# Substitutions in a minibinder against a DUF370 protein

An arginine on a target helix stood out in this binding site, a long, charged side chain beside a strand of leucine, valine and isoleucine. The target was a DUF370 domain-containing protein from Caldicellulosiruptor, and the binder was a 64-residue minibinder.

Target sequence: MFAHIGEDYVINSAELLVILSWDSFVRSEDNLKILENLKAQDRIVVINDDIKKSIIILEVDGRMYGIISPVSPGTIAKRLLNFNLYFENYLDQE

Starting binder sequence: DTIEIYFNAENLHRPGLIELLRNMVKQAKEQGEDINIFFGDDQIEDEEAVEEVKEILRSLMEEV

All structures and binding outcomes described here were computed, and none was measured.

In the starting model, binder strand 1 paired with the target strand at Leu17 and Ile19. Binder helix 1 lay against target Val18, Leu20 and Ile57 and reached the helical stretch around Arg27, while binder strand 2 ran along the target's C-terminal segment. Each variant was made from, and compared with, the parent sequence, meaning the best design up to that point.

Variant 1. The I5V variant was predicted to keep the affinity of the parent sequence. In binder strand 1, valine rested against target Leu20 as isoleucine had, suggesting that the extra carbon added little to this hydrophobic contact. The substitution was not carried forward.

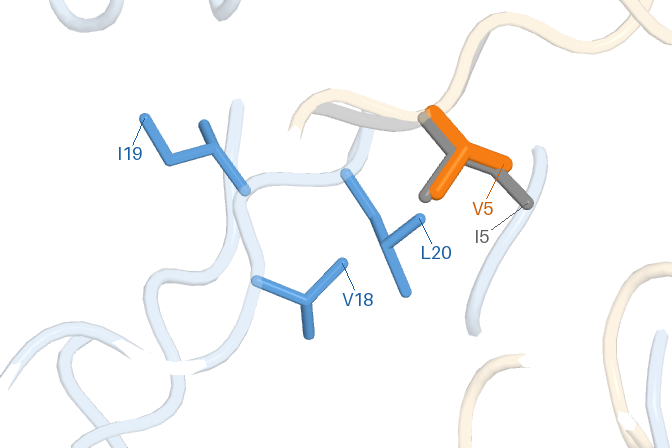
I5V, with the old side chain in gray, the new one in orange, and target Val18, Ile19 and Leu20 in blue. The close-ups each come from a single predicted structure, whose polar contacts are dashed; the text follows the consensus of the predictions, so the two can differ.

Variant 2. Predicted annotation for L20M/K54Q: affinity-reducing. In binder helix 1, Met20 kept target Ile57 but traded Val18 for Phe25, Asn31 and Ile34. In helix 3, Gln54 hydrogen-bonded to target Glu88, whereas lysine had lain against Tyr86. Binder Asn11 also lost its hydrogen bonds to the target backbone, which may have outweighed the gains. Neither substitution was kept.

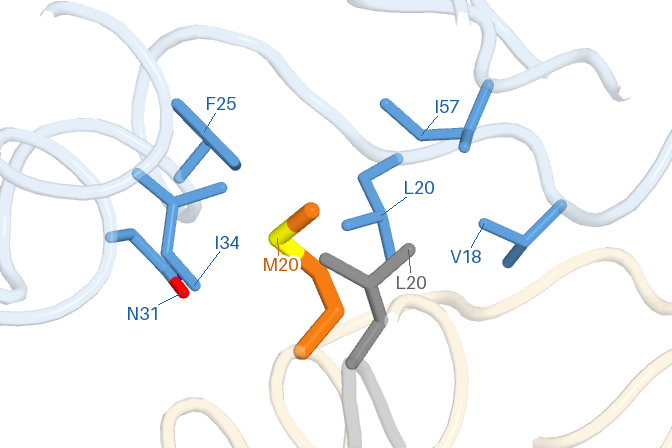
L20M among target Val18, Phe25, Asn31, Ile34 and Ile57.

Variant 3. For binding to the target, L17I/E33Q was computed to be detrimental. Ile17 in binder helix 1 preserved the contact with target Leu17, but the uncharged Gln33 in the following loop could not keep the salt bridge to target Arg27. That loss was a plausible cause, although the substitutions were not tested separately. Both were dropped.

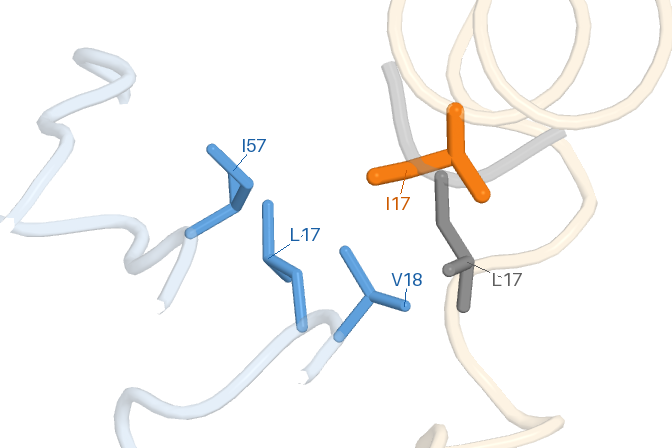
L17I beside target Leu17, Val18 and Ile57.

Variant 4. The D34I variant was expected to bind about as well as the parent sequence. Asp34 in binder strand 2 had only grazed target Asn89 and Tyr90, and isoleucine reached target Leu91. The added hydrophobic contact brought no evident benefit, and aspartate stayed.

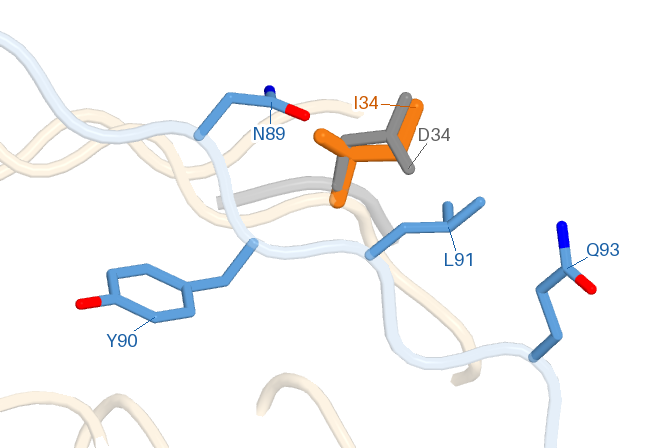
D34I near target Asn89, Tyr90 and Leu91.

Variant 5. Modelled annotation for N11Y: affinity-neutral. Asn11, in the binder loop after strand 1, had hydrogen-bonded to the backbone of target Ala14 and Leu16. Tyrosine kept the Ala14 bond and the contact with target Leu17, and its new packing against Ala14 perhaps offset the missing Leu16 bond. The parent sequence was retained.

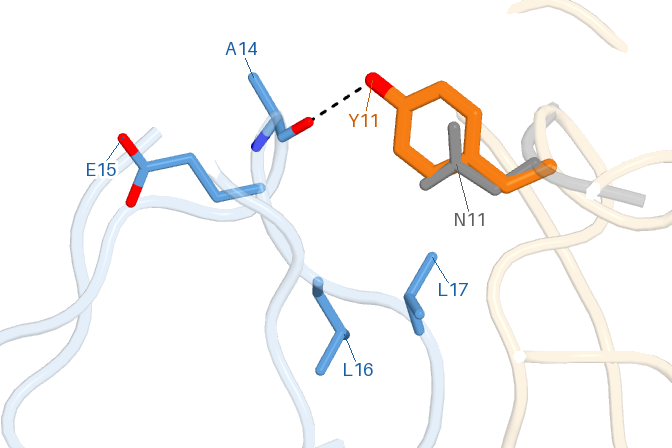
N11Y alongside target Ala14, Leu16 and Leu17.

Variant 6. For predicted binding, I3F/I37V was strongly detrimental. Phe3 in binder strand 1 pressed against target Ser24 and Arg27, which isoleucine had scarcely reached. In strand 2, Val37 moved its backbone pairing from target Glu88 to Phe87 and touched Tyr90. Binder Phe7 and Leu20 both lost target Val18, suggesting a disturbed hydrophobic center, though neither substitution could be singled out. The pair was discarded.

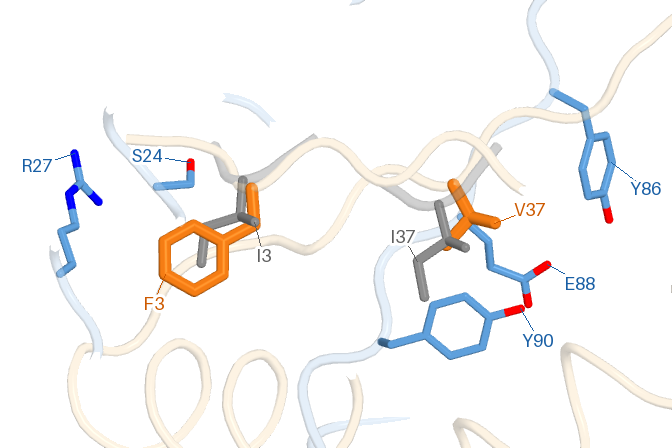
I3F/I37V with target Ser24, Arg27, Tyr86, Glu88 and Tyr90.

Variant 7. The E4G variant was predicted to lose a great deal of affinity. Glu4 in binder strand 1 had made only marginal contact with target Ile19, Leu20 and Ser21, as did glycine, so direct contacts did not explain the result. Glycine may have loosened the strand, since binder Tyr6 left target Pro73 and Gly74, and binder Asn8 lost its hydrogen bond to target Ser13. Glutamate was kept.

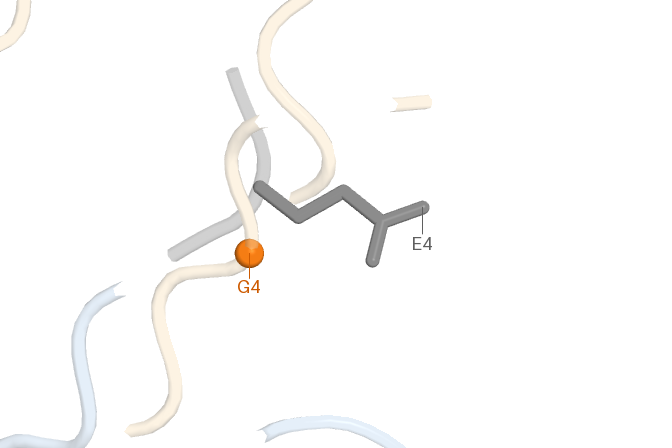
Close-up of E4G, with no target residue near enough to be drawn.

Variant 8. Computed annotation for F7W: affinity-reducing. Phe7 in binder strand 1 had sat against target Val18, but tryptophan hardly engaged it, and binder Asn11 lost its bonds to the target backbone. The larger ring probably fitted this space poorly, and it was not adopted.

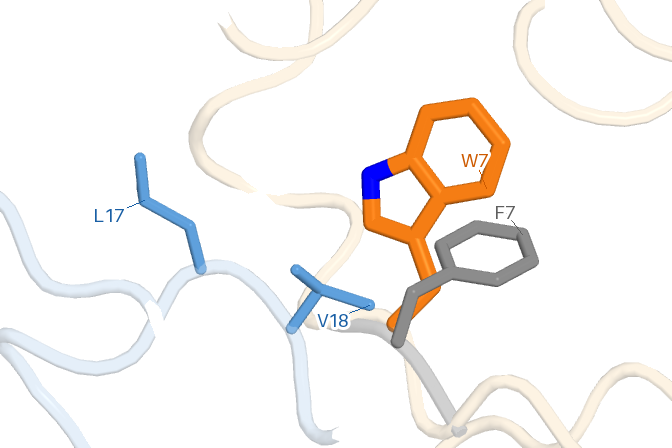
F7W next to target Leu17 and Val18.

Variant 9. For binding to the target, D34R was modelled as neutral. Like isoleucine before it, arginine at this strand 2 position reached target Leu91. Acidic, hydrophobic and basic side chains had now fared alike, which suggested a tolerant position. The parent sequence stood.

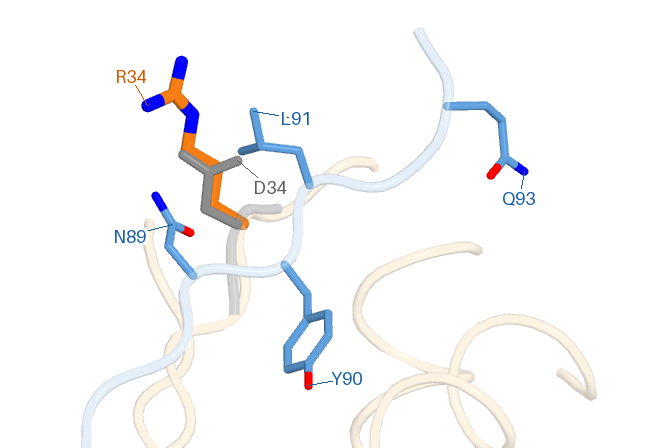
D34R near target Asn89, Tyr90 and Leu91.

Variant 10. The F39I variant was expected to lose affinity. Ile39 in binder strand 2 still touched target Tyr86, but its backbone hydrogen bond moved from Tyr86 to Asn84. Binder Asn8 also lost its backbone pairing with target Leu17. The β-branched side chain may have altered how both strands sat, and it was not kept.

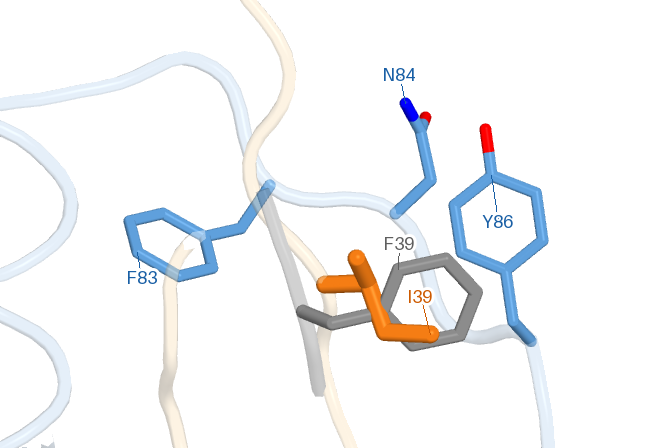
F39I with target Phe83, Asn84 and Tyr86.

Variant 11. Predicted annotation for L20H/N36H: strongly affinity-reducing. Leu20 in binder helix 1 had contacted target Val18 and Ile57, and Asn36 in strand 2 had contacted target Phe87. The variant could not be placed reliably on the target, so its contacts were unknown. A polar histidine facing a hydrophobic patch was one possible cause. Both substitutions were dropped.

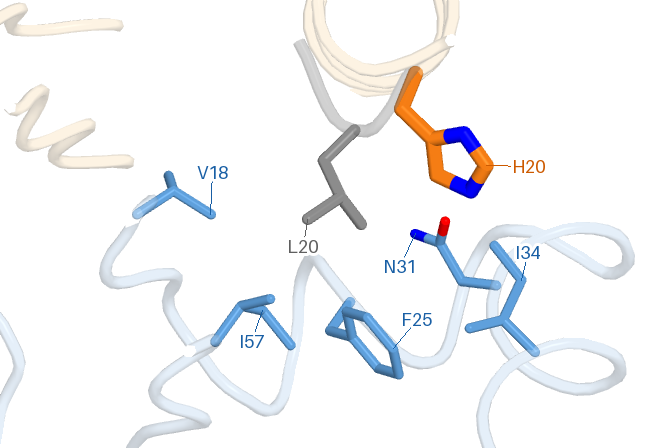
L20H with target Val18, Phe25, Ile34 and Ile57.

Variant 12. For computed binding, F7Q/K29G was highly detrimental. Gln7 in binder strand 1 largely gave up the packing on target Val18, and neighboring binder Ile5 lost target Leu20. Position 29 in helix 1 had no stable target contact before or after, although glycine could have weakened the helix. Either change might have contributed, and neither was retained.

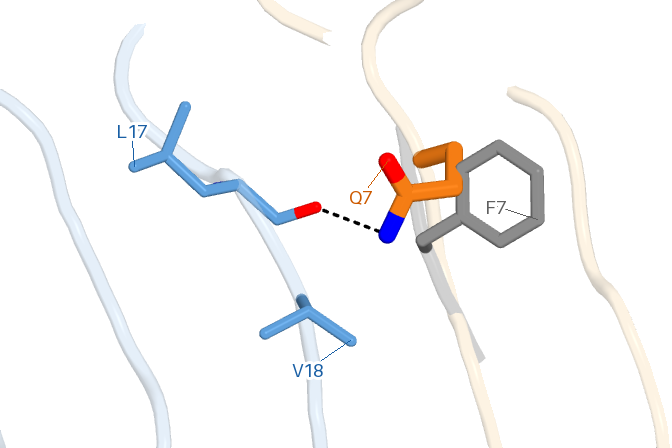
F7Q next to target Leu17 and Val18.

Variant 13. The Q27L variant was predicted to gain affinity. Gln27 in binder helix 1 had hydrogen-bonded to the backbone of target Ser24 and Ser28, whereas leucine kept only the packing against target Arg27. Leucine may have suited the aliphatic stem of that arginine while avoiding the cost of desolvating an amide. Farther away, binder Leu57 and Arg58 gained contact with target Tyr90. This variant became the parent sequence.

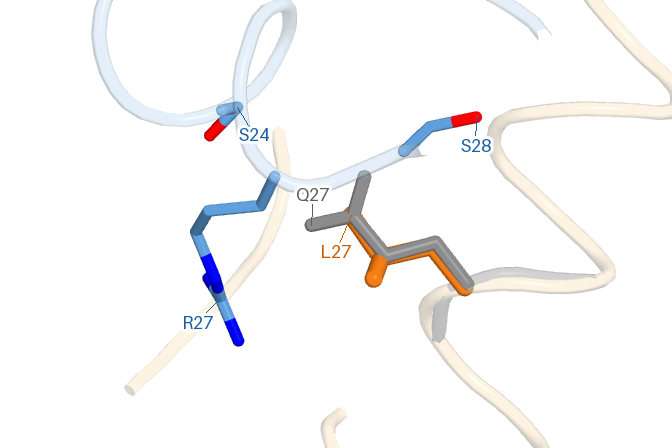
Q27L beside target Ser24, Arg27 and Ser28.

Variant 14. Modelled annotation for Y6R/F38L: affinity-neutral. Arg6 in binder strand 1 kept the backbone pairing with target Ile19 and the contact with Pro73, but lacked tyrosine's packing on Ile19, Gly74 and Ala77. Leu38 in strand 2 met target Phe87 as phenylalanine had. Neither ring appeared essential in this combination, and the parent sequence was unchanged.

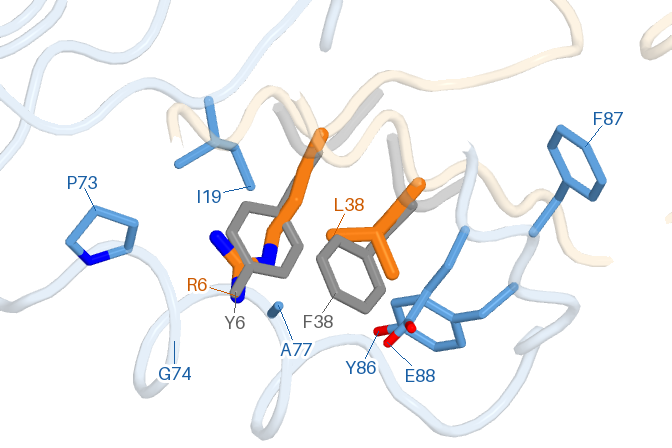
Y6R/F38L with target Ile19, Pro73, Gly74, Ala77 and Phe87.

Variant 15. For binding to the target, L27A/R58E was predicted to be detrimental. Ala27 in binder helix 1 touched target Ser28 in place of Arg27, and Glu58 in helix 3 all but lost the contact arginine had made with target Tyr90. Reduced packing at either position could have been responsible. Neither substitution was carried forward.

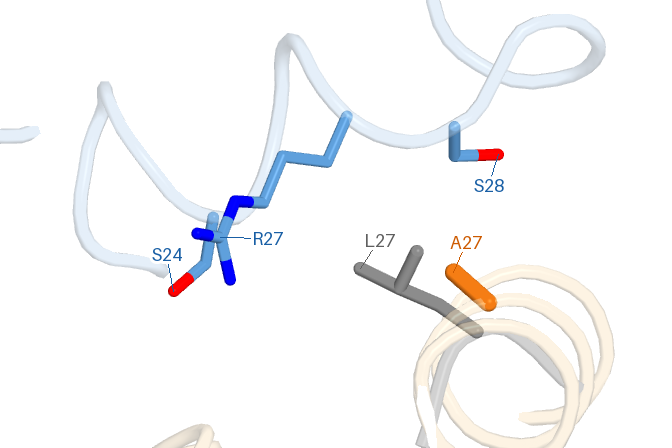
L27A beside target Ser24, Arg27 and Ser28.

Variant 16. The I37R/F39I variant was computed to lose affinity sharply. Binder strand 2 lost its backbone bonds to target Glu88 and Tyr86, leaving Arg37 against target Leu91 and Ile39 scarcely in contact. The binder shifted on the target, and its Asn8 came away from target Ser13, Leu16 and Leu17. F39I had been unfavorable alone, and a charge at the hydrophobic position 37 probably added to the disruption. The pair was discarded.

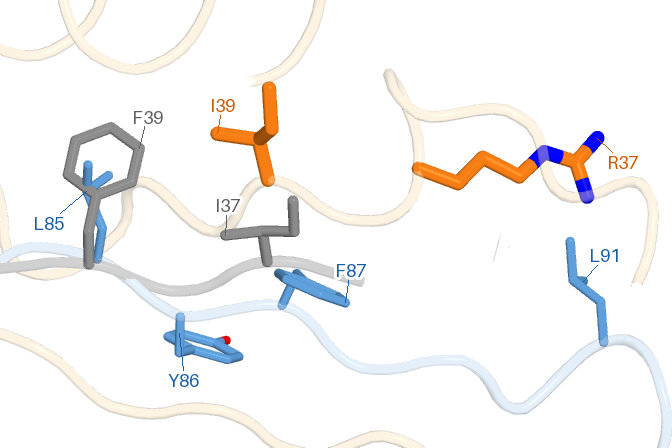
I37R/F39I with target Leu85, Tyr86, Phe87 and Leu91, the old binder superimposed on the new pose.

Variant 17. Expected annotation for D42Y: affinity-neutral. Asp42 in binder helix 2 had only brushed target Phe83, and tyrosine found no lasting partner. The position seemed peripheral, and aspartate stayed.

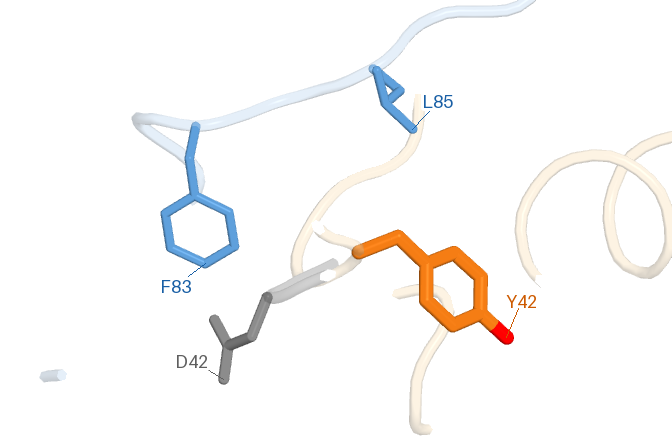
D42Y near target Phe83 and Leu85.

Variant 18. For modelled binding, L20F/E33R was detrimental. Phe20 in binder helix 1 kept target Val18 and Ile57 and added Phe25, Asn31, Ile34 and Met64. In the binder loop, however, Arg33 replaced the salt bridge with a positive charge close to target Arg27. Repulsion may have outweighed the broader packing, although crowding by the ring could not be excluded. Both were dropped.

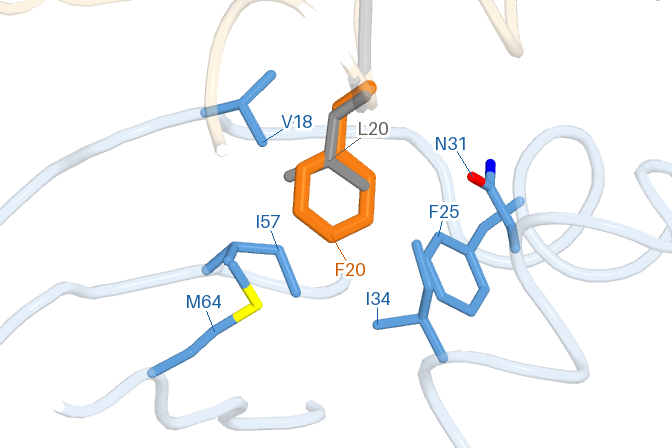
L20F among target Val18, Phe25, Asn31, Ile34, Ile57 and Met64.

Variant 19. The F39L/L57I variant was predicted to gain affinity. Leu39 in binder strand 2 gave up both the backbone bond and the packing with target Tyr86, and Ile57 in helix 3 lost target Tyr90. Elsewhere, binder Ile37 paired with the backbone of target Phe87, binder Asn36 met target Glu88, and binder Asn23 packed against target Asn31. The local losses did not explain the gain, but the target's C-terminal segment may have settled more favorably along strand 2. Neither substitution could be credited alone, and both were kept.

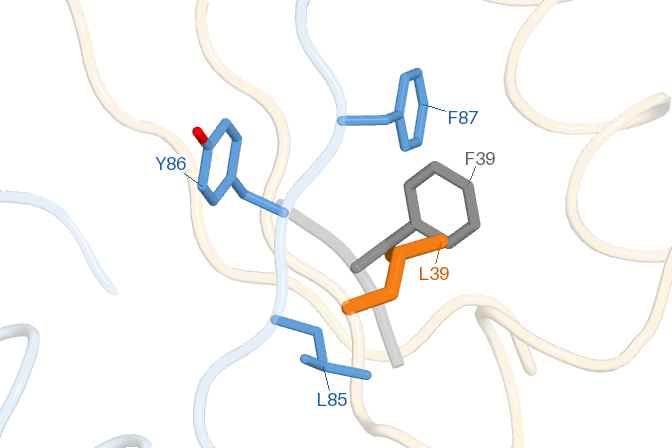
F39L with target Leu85, Tyr86 and Phe87.

The best design overall carried Q27L/F39L/L57I. It was predicted to bind better than the starting design, and its interface was modelled with confidence.

Final binder sequence: DTIEIYFNAENLHRPGLIELLRNMVKLAKEQGEDINIFLGDDQIEDEEAVEEVKEIIRSLMEEV

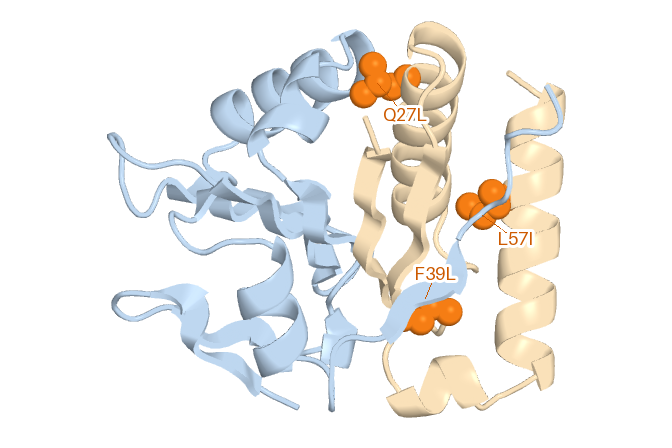
The whole final complex, with the target in pale blue, the binder in pale orange and the side chains changed from the start as orange spheres.

Taken together, the predictions favored a binder whose strand 1 stayed paired with the target strand. Binder Tyr6 supplied backbone pairing with target Ile19, Phe7 covered target Val18, and Asn8 and Asn11 hydrogen-bonded to the nearby target backbone. Isoleucine or valine served at binder position 5. On helix 1, the favored design placed Leu20 against target Val18 and Ile57 and Met24 against target Leu20. Target Arg27 was best met by leucine at binder position 27 and glutamate at 33. Binder Arg14 and Lys26 formed salt bridges to target Glu59 and Asp30, though these were never varied.

Toward the target's C-terminal segment, where contacts rearranged readily, the predictions favored binder Ile37 together with the Leu39 and Ile57 pair, while binder positions 34 and 42 tolerated the changes tried. They disfavored glycine at binder position 4, tryptophan at 7 and isoleucine at 39. On the weaker evidence of paired substitutions, they also disfavored a polar residue at 7, replacement of binder Leu20, loss of the negative charge at 33, and arginine at 37.